# Editing a nanobody against a bacterial response regulator receiver domain

The surface covered by the nanobody (VHH) was mostly helical, with a strand and short loops alongside, and mixed hydrophobic side chains with acidic and basic ones. It belonged to a bacterial response regulator receiver domain-containing protein.

Target sequence: MAIKILIVDDEKAILSLLHRILTKFDFAVDVAESGEEGIHKILKTTYDLILTDIKMPGMSGGDLLNYVKVKVDQSLPVIAMSGTPWLFENSNFDAVIAKPFSKEELLEVMSRFVQITEP

Starting nanobody: EVQLLESGGGEVQPGGSLRLSCAASGFTFSKYIMSWYRQAPGKQREWVSTIPTEGDAIYAESVKGRFTISRDNAKNTLYLQMSSLRAEDTAVYYCAALVVDDSGGDLAYTNAENYWGQGTLVTVKP

The two are predicted to dock like this:
Amino acid sequence: MAIKILIVDDEKAILSLLHRILTKFDFAVDVAESGEEGIHKILKTTYDLILTDIKMPGMSGGDLLNYVKVKVDQSLPVIAMSGTPWLFENSNFDAVIAKPFSKEELLEVMSRFVQITEP
Amino acid sequence: EVQLLESGGGEVQPGGSLRLSCAASGFTFSKYIMSWYRQAPGKQREWVSTIPTEGDAIYAESVKGRFTISRDNAKNTLYLQMSSLRAEDTAVYYCAALVVDDSGGDLAYTNAENYWGQGTLVTVKP
């Protein structure tokens, strides 16, 4: 079965780009434009990894992390995307990717938690 | 057609309590995630709390332990019970409904919109 990824970011262009990239590596990818929408999707399906922006209007990536780890599954990897990754080095995120990042950097971080299938 | 109407705001002393209500119409209330937001004068709107359709509510760190969000699906009403109020809680409080169009399946990317109420003012006196 395909590895299921949820991407949470308030910018549609980022969601579209990451969806296209990860789908080429045979991930099943859902997207959400807010933390609240992310929760909606988490309640409807099981994901193998969550990739979330930290700074979003409304619920932050940190608030989403707390929900996932406390109420959903403590072992579910949550990877943050941040332009200020040093602020989150003591956080409970499983990894933090510095923005801007390349496709290769993203896949390298993800490979620590899920298997990558080459196209 | 979606309408959200907040009430219950007012003036209160520090340490006091207020209960906000949000009456909802024009959608199937029980199917949607509901949230409270607030906007203090001169500041950006900030998230306060979210209550999912199932499971536990989530709170911003600044209000955790002092505010309780709840919903009554039979009355189509969202509530925010505020206690231990502080001057920094002074703001216009907004009810929000996250309306998600899932008709295209889980791959429908971005047909989710917040619908907003008009707000209710909470003032905590010095």
């Amino acid at each position: 079965m395909a590895i299921k990824i949820l991407i949470v970011d308030d910018e549609k262009a980022i969601l579209s780009l990451l969806h296209r990239i990860l789908t080429k590596f045979d991930f099943a990818v859902d997207v959400a434009e807010s933390g609240e929408e992310g929760i909606h999707k988490i309640l409807k399906t099981t994901y193998d990894l969550i990739l979330t922006d930290i700074k979003m209007p409304g619920m932050s990536g940190g608030d989403l992390l707390n929900y996932v780890k406390v109420k959903v599954d403590q072992s579910l990897p949550v990877i943050a995307m941040s332009g200020t990754p040093w602020l989150f080095e003591n956080s409970n995120f499983d990894a933090v990717i510095a923005k801007p990042f390349s496709k290769e950097e993203l896949l390298e971080v993800m490979s620590r938690f899920v298997q990558i299938t080459e196209p | 057609e979606v309408q959200l109407l907040e009430s219950g705001g007012g003036e209160v002393q520090p340490g006091g309590s207020l209960r906000l209500s949000c009456a909802a119409s024009g959608f199937t209330f029980s199917k949607y995630i509901m949230s409270w937001y607030r906007q203090a004068p001169g500041k950006q709107r900030e998230w306060v709390s979210t209550i999912p359709t199932e499971g536990d509510a989530i709170y911003a760190e600044s209000v955790k332990g002092r505010f309780t969000i709840s919903r009554d699906n039979a009355k189509n009403t969202l509530y925010l019970q505020m206690s231990s109020l502080r001057a920094e809680d002074t703001a216009v409080y907004y009810c929000a409904a996250l309306v998600v169009d899932d008709s295209g399946g889980d791959l429908a990317y971005t047909n989710a919109e917040n619908y907003w109420g008009q707000g209710t003012l909470v003032t905590v006196k010095p």

Residues were numbered sequentially along each chain, not by an antibody scheme. All structures and binding changes were computed, and none was measured at the bench.

In the starting model, the binder's CDR1 and CDR2 gathered around target I39, while CDR3 stretched from target H40 and K44 across to H19 and V31. From the binder's framework, Y37 hydrogen-bonded to target E36, and W47 lay against target G58, M59 and D63. Each mutant was compared with the incumbent, the best design up to that point.

## 1. I33K

The binder bearing I33K was predicted to engage the target less tightly than the incumbent did. In CDR1, I33 had rested against target I39 and H40, whereas the lysine mutant could not be placed with confidence. Trading a branched hydrocarbon for a charged side chain probably spoiled this packing.

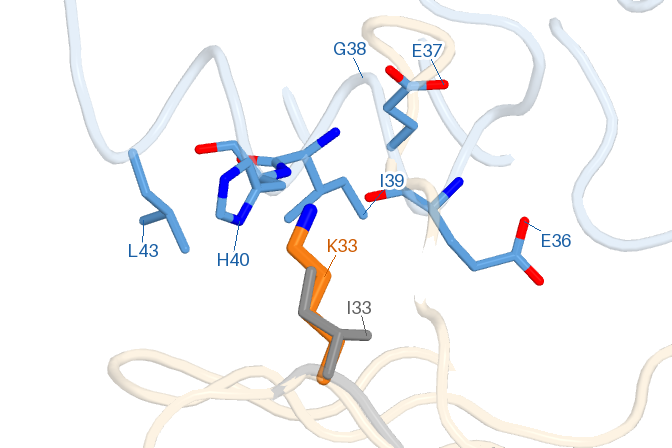
I33K laid onto the earlier pose near target E36, I39 and H40, with the old side chain gray, the new one orange and target residues blue. The close-ups each come from a single predicted structure, whose polar contacts are dashed; some don't hold up in repeat predictions, and the text doesn't count them.

## 2. Y109L

Predicted affinity after Y109L was reduced. The CDR3 tyrosine had hydrogen-bonded to target H19 and packed against both H19 and V31. No reliable pose emerged with leucine, which lacks both the hydroxyl and the flat ring; either loss may have mattered.

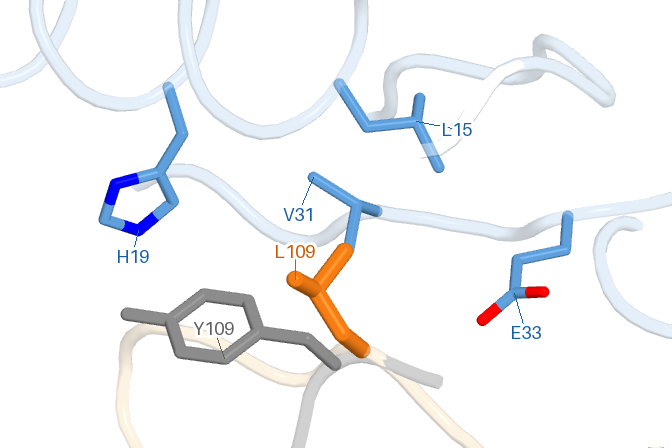
Y109L with target L15, H19, V31 and E33.

## 3. I58F

The computed binding outcome for I58F, relative to the incumbent, was a loss. In CDR2, I58 had nestled among target I39, M59 and Y67, and with phenylalanine the binding mode became uncertain. Both side chains are hydrophobic, so the larger, flatter ring was perhaps a poor fit for the space.

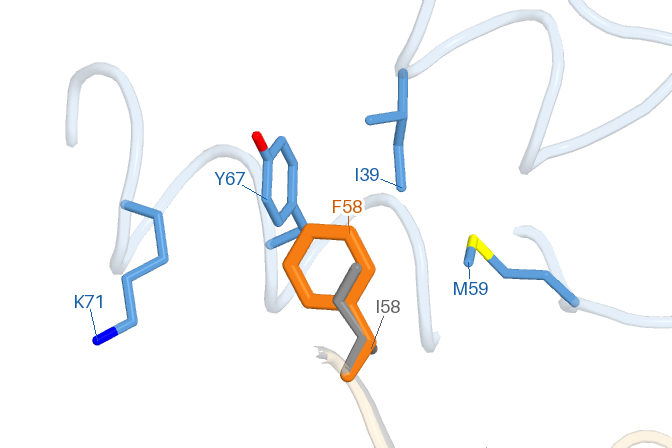
I58F laid onto the earlier pose, with target I39, M59, Y67 and K71.

## 4. D102I

The prediction classed D102I as affinity-reducing. This CDR3 aspartate had formed a hydrogen bond with target H40 and a salt bridge with target K44. An isoleucine side chain can make neither, a likely reason why the mutant lacked a dependable pose.

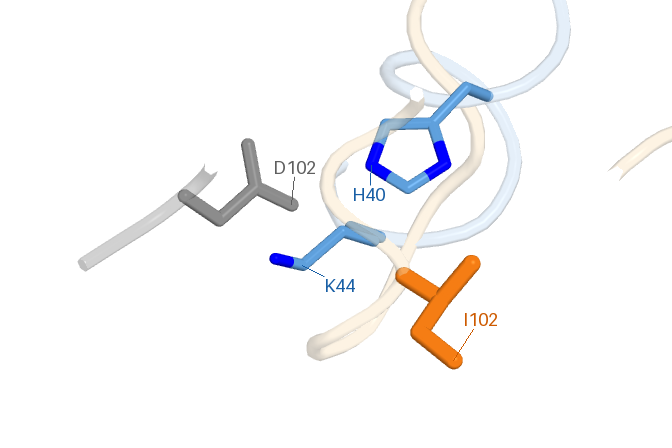
D102I laid onto the earlier pose, with target H40 and K44.

## 5. D106H

Introduced into the incumbent, D106H produced a loss in modelled binding. D106, in CDR3, had made no persistent contact with the target, yet the mutant's placement was unreliable. The contacts did not explain this result.

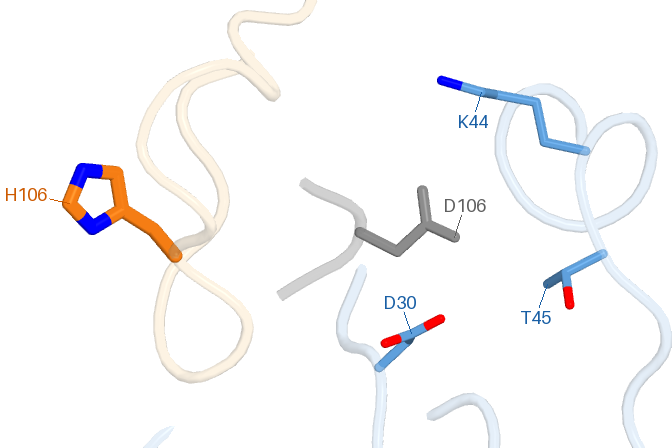
D106H laid onto the earlier pose, with target D30, K44 and T45.

## 6. T110Q

In this binder, T110Q was a setback for predicted binding. T110, also in CDR3, had no steady partner on the target, and glutamine left the pose in doubt. No lost contact accounted for this, although the branched threonine may have helped shape the loop. The starting design remained the incumbent.

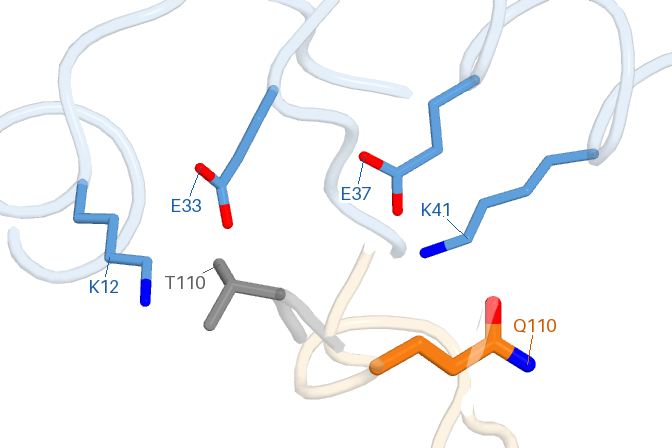
T110Q laid onto the earlier pose, with target K12, E33, E37 and K41.

## 7. N114H

With N114H, the binder was predicted to hold the target more tightly than the incumbent did. The CDR3 asparagine had made no lasting target contact, while histidine just reached target S34 and E36. Its slightly longer reach may have extended the interface, though such light contact was thin evidence for a cause. The edit was carried forward.

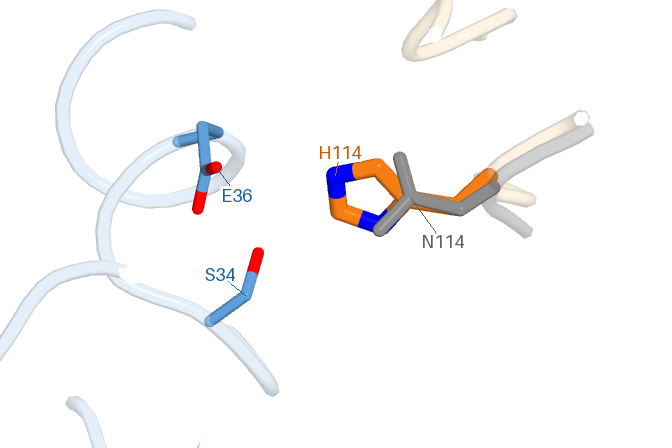
N114H with target S34 and E36.

## 8. L107P

Computed affinity improved after L107P. In CDR3, leucine had grazed target D30 and K41, and proline grazed only D30. Elsewhere, binder S35 gained a hydrogen bond to target E36. Because proline restricts the backbone, it may have steadied the loop and subtly reseated the binder. L107P joined N114H in the incumbent.

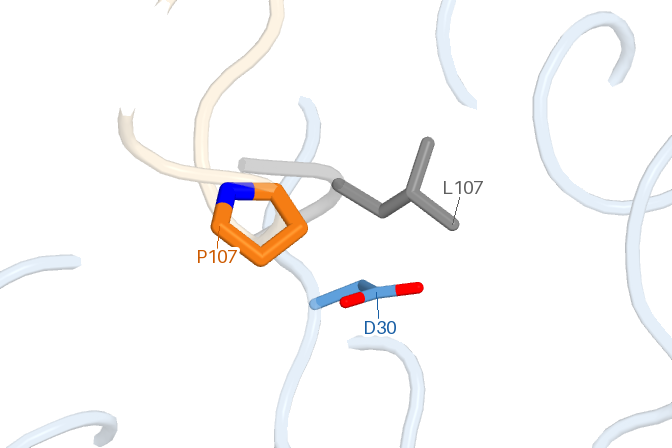
L107P with target D30.

## 9. E54N

Against the incumbent, the predicted binding outcome for E54N was a large gain. The CDR2 glutamate had brushed target L43; asparagine brushed both L43 and Y67, while binder D56 lost its salt bridge to target K71. These changes hardly explained so large an effect. One possibility was that a neutral amide cost less than a negative charge beside this hydrophobic surface. E54N was kept.

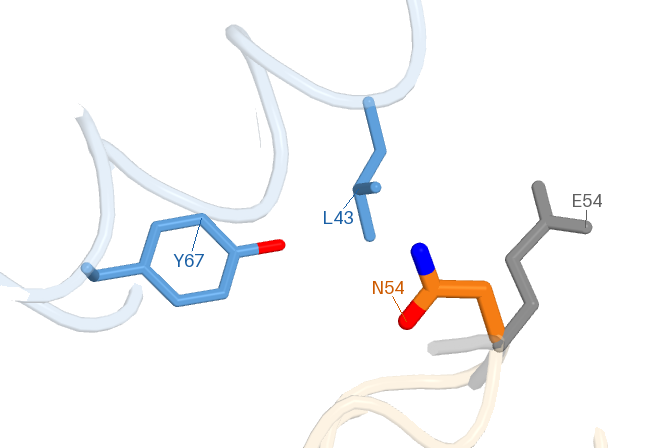
E54N with target L43 and Y67.

## 10. T53W

T53W came out roughly affinity-neutral in the prediction. Threonine, in CDR2, had only skimmed target L43, whereas tryptophan packed against target H40, L43 and K44. Binder P52 also gained contact with L43, but binder D102 lost its salt bridge to K44. The added packing and the lost ion pair may have cancelled out, and the edit was not kept.

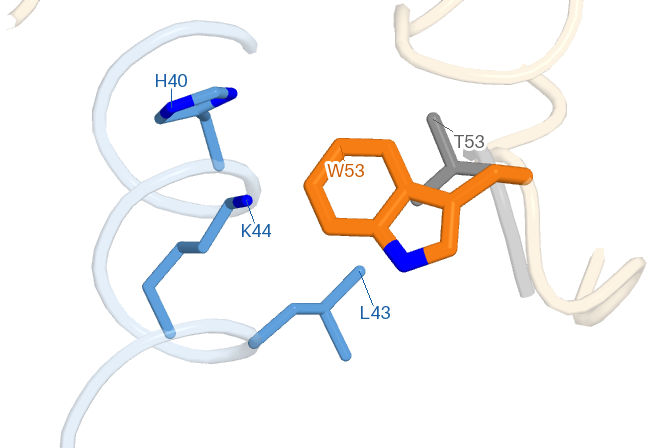
T53W with target H40, L43 and K44.

## 11. N54W

Placed in the incumbent, N54W produced a large loss in predicted binding. Asparagine had sat lightly against target L43 and Y67, and no trustworthy pose was found with tryptophan. Being uncharged was evidently not enough here; the indole was probably too bulky.

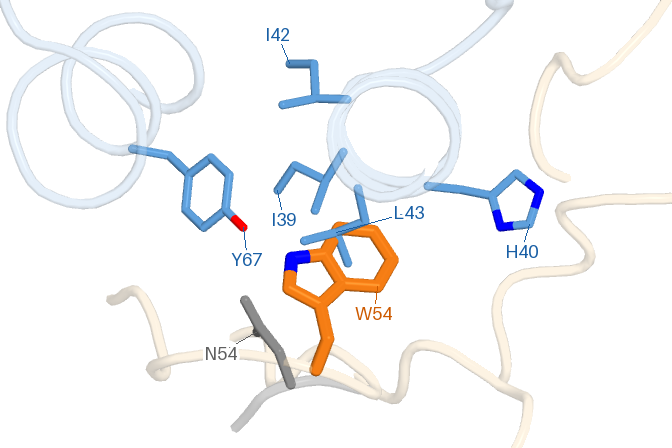
N54W laid onto the earlier pose, with target I39, H40, I42, L43 and Y67.

## 12. N54D

For this binder, N54D was a severe setback in modelled binding. Aspartate retained the faint contact with target L43 but not with Y67, and binder I58 picked up packing against target I39. Aspartate is nearly the same size as asparagine, so charge was the likelier cause. This agreed with the earlier glutamate: both acids fared far worse than the amide, and N54 stayed.

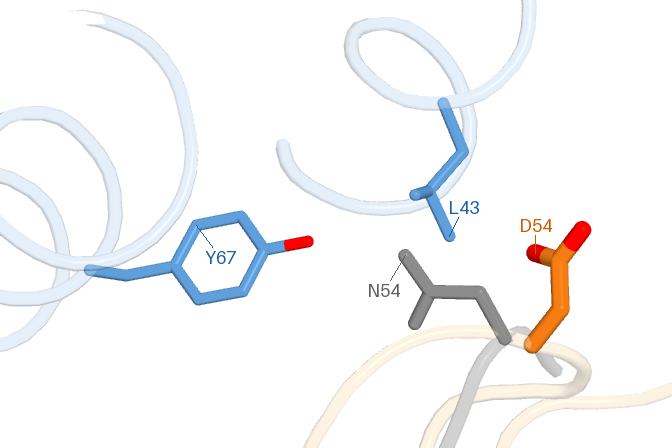
N54D with target L43 and Y67.

## 13. G105S

The binder bearing G105S was expected to engage the target about as tightly as the incumbent did. Neither residue at this CDR3 position made sustained contact with the target. The loop apparently had room for a small side chain but gained nothing from it, and glycine was retained.

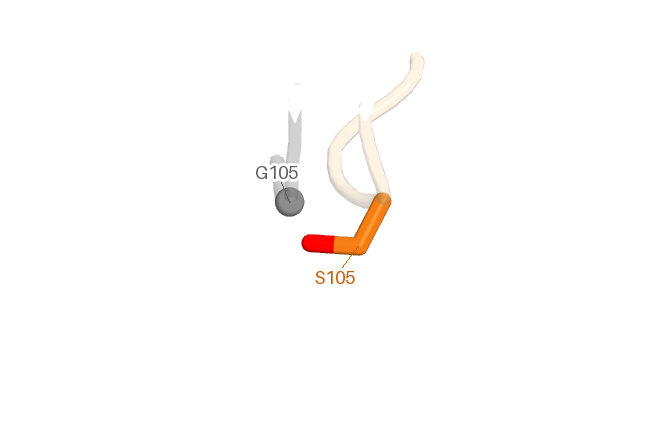
G105S, with no target residue close enough to be drawn.

## 14. P52E

Predicted affinity after P52E was sharply reduced. The CDR2 proline had pressed against target I39 and Y67, and the glutamate mutant had no well-defined pose. The edit probably put a charge against a hydrophobic patch, and may also have loosened the loop's backbone.

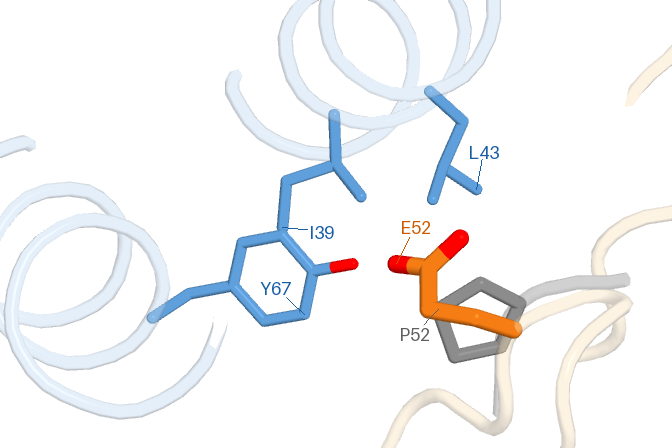
P52E with target I39, L43 and Y67.

## 15. H114K

Compared with the incumbent, the computed binding outcome for H114K was a wash. By this stage binder H114 packed against target E36, and lysine replaced that contact with a salt bridge to the same residue. The cost of desolvating and ordering a flexible lysine may have offset the attraction. Histidine stayed.

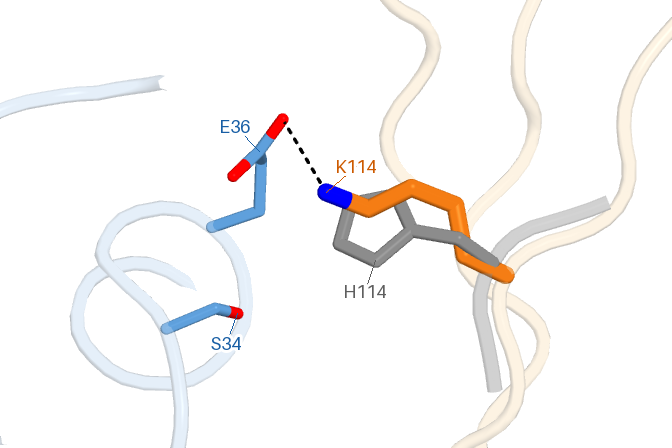
H114K with target S34 and E36.

## The final design

The best design was E54N+L107P+N114H, which was predicted to bind far better than the starting nanobody.

Final sequence: EVQLLESGGGEVQPGGSLRLSCAASGFTFSKYIMSWYRQAPGKQREWVSTIPTNGDAIYAESVKGRFTISRDNAKNTLYLQMSSLRAEDTAVYYCAALVVDDSGGDPAYTNAEHYWGQGTLVTVKP

Its interface was modelled with confidence and included CDR3 contacts not seen at the start. The backbone of binder A108 hydrogen-bonded to target K41 and to the backbone of target V31. Binder T110 hydrogen-bonded to target E37 and lay against K41. These contacts could not be assigned to any single edit.

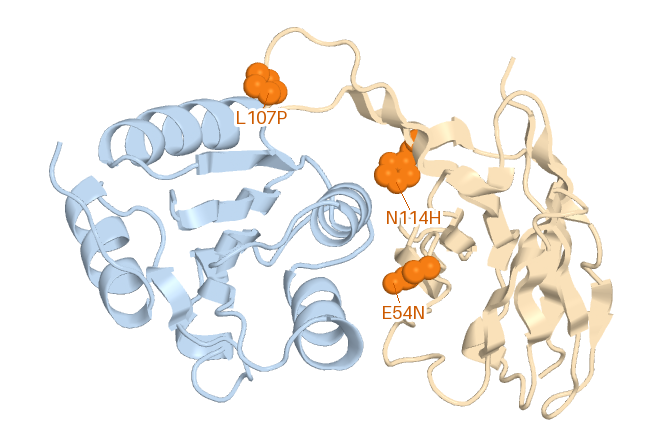
The whole final complex, with the target pale blue, the binder pale orange and the side chains of E54N+L107P+N114H as orange spheres.

## What this target wants from a binder

The predictions favored compact nonpolar side chains over target I39 and Y67, supplied by binder I33, P52 and I58. Beside that patch, binder position 54 did best with a small, neutral amide. They also favored an acid at binder 102 facing target K44, and tyrosine over leucine at binder 109 against target H19 and V31.

Target E36 took hydrogen bonds from binder S35 and Y37, and histidine or lysine at binder 114 served about equally well beside it. Within CDR3, the preferred residues were aspartate at 106, proline at 107 and threonine at 110. Binder W47, L98 and V100 added packing but, like S35 and Y37, were never varied.

The predictions disfavored lysine at binder 33, acids at 52 or 54, large aromatic rings at 54 or 58, and a hydrophobic replacement at 102. Extra packing or a new salt bridge did not guarantee better predicted binding, and positions with little direct contact were not always free to change.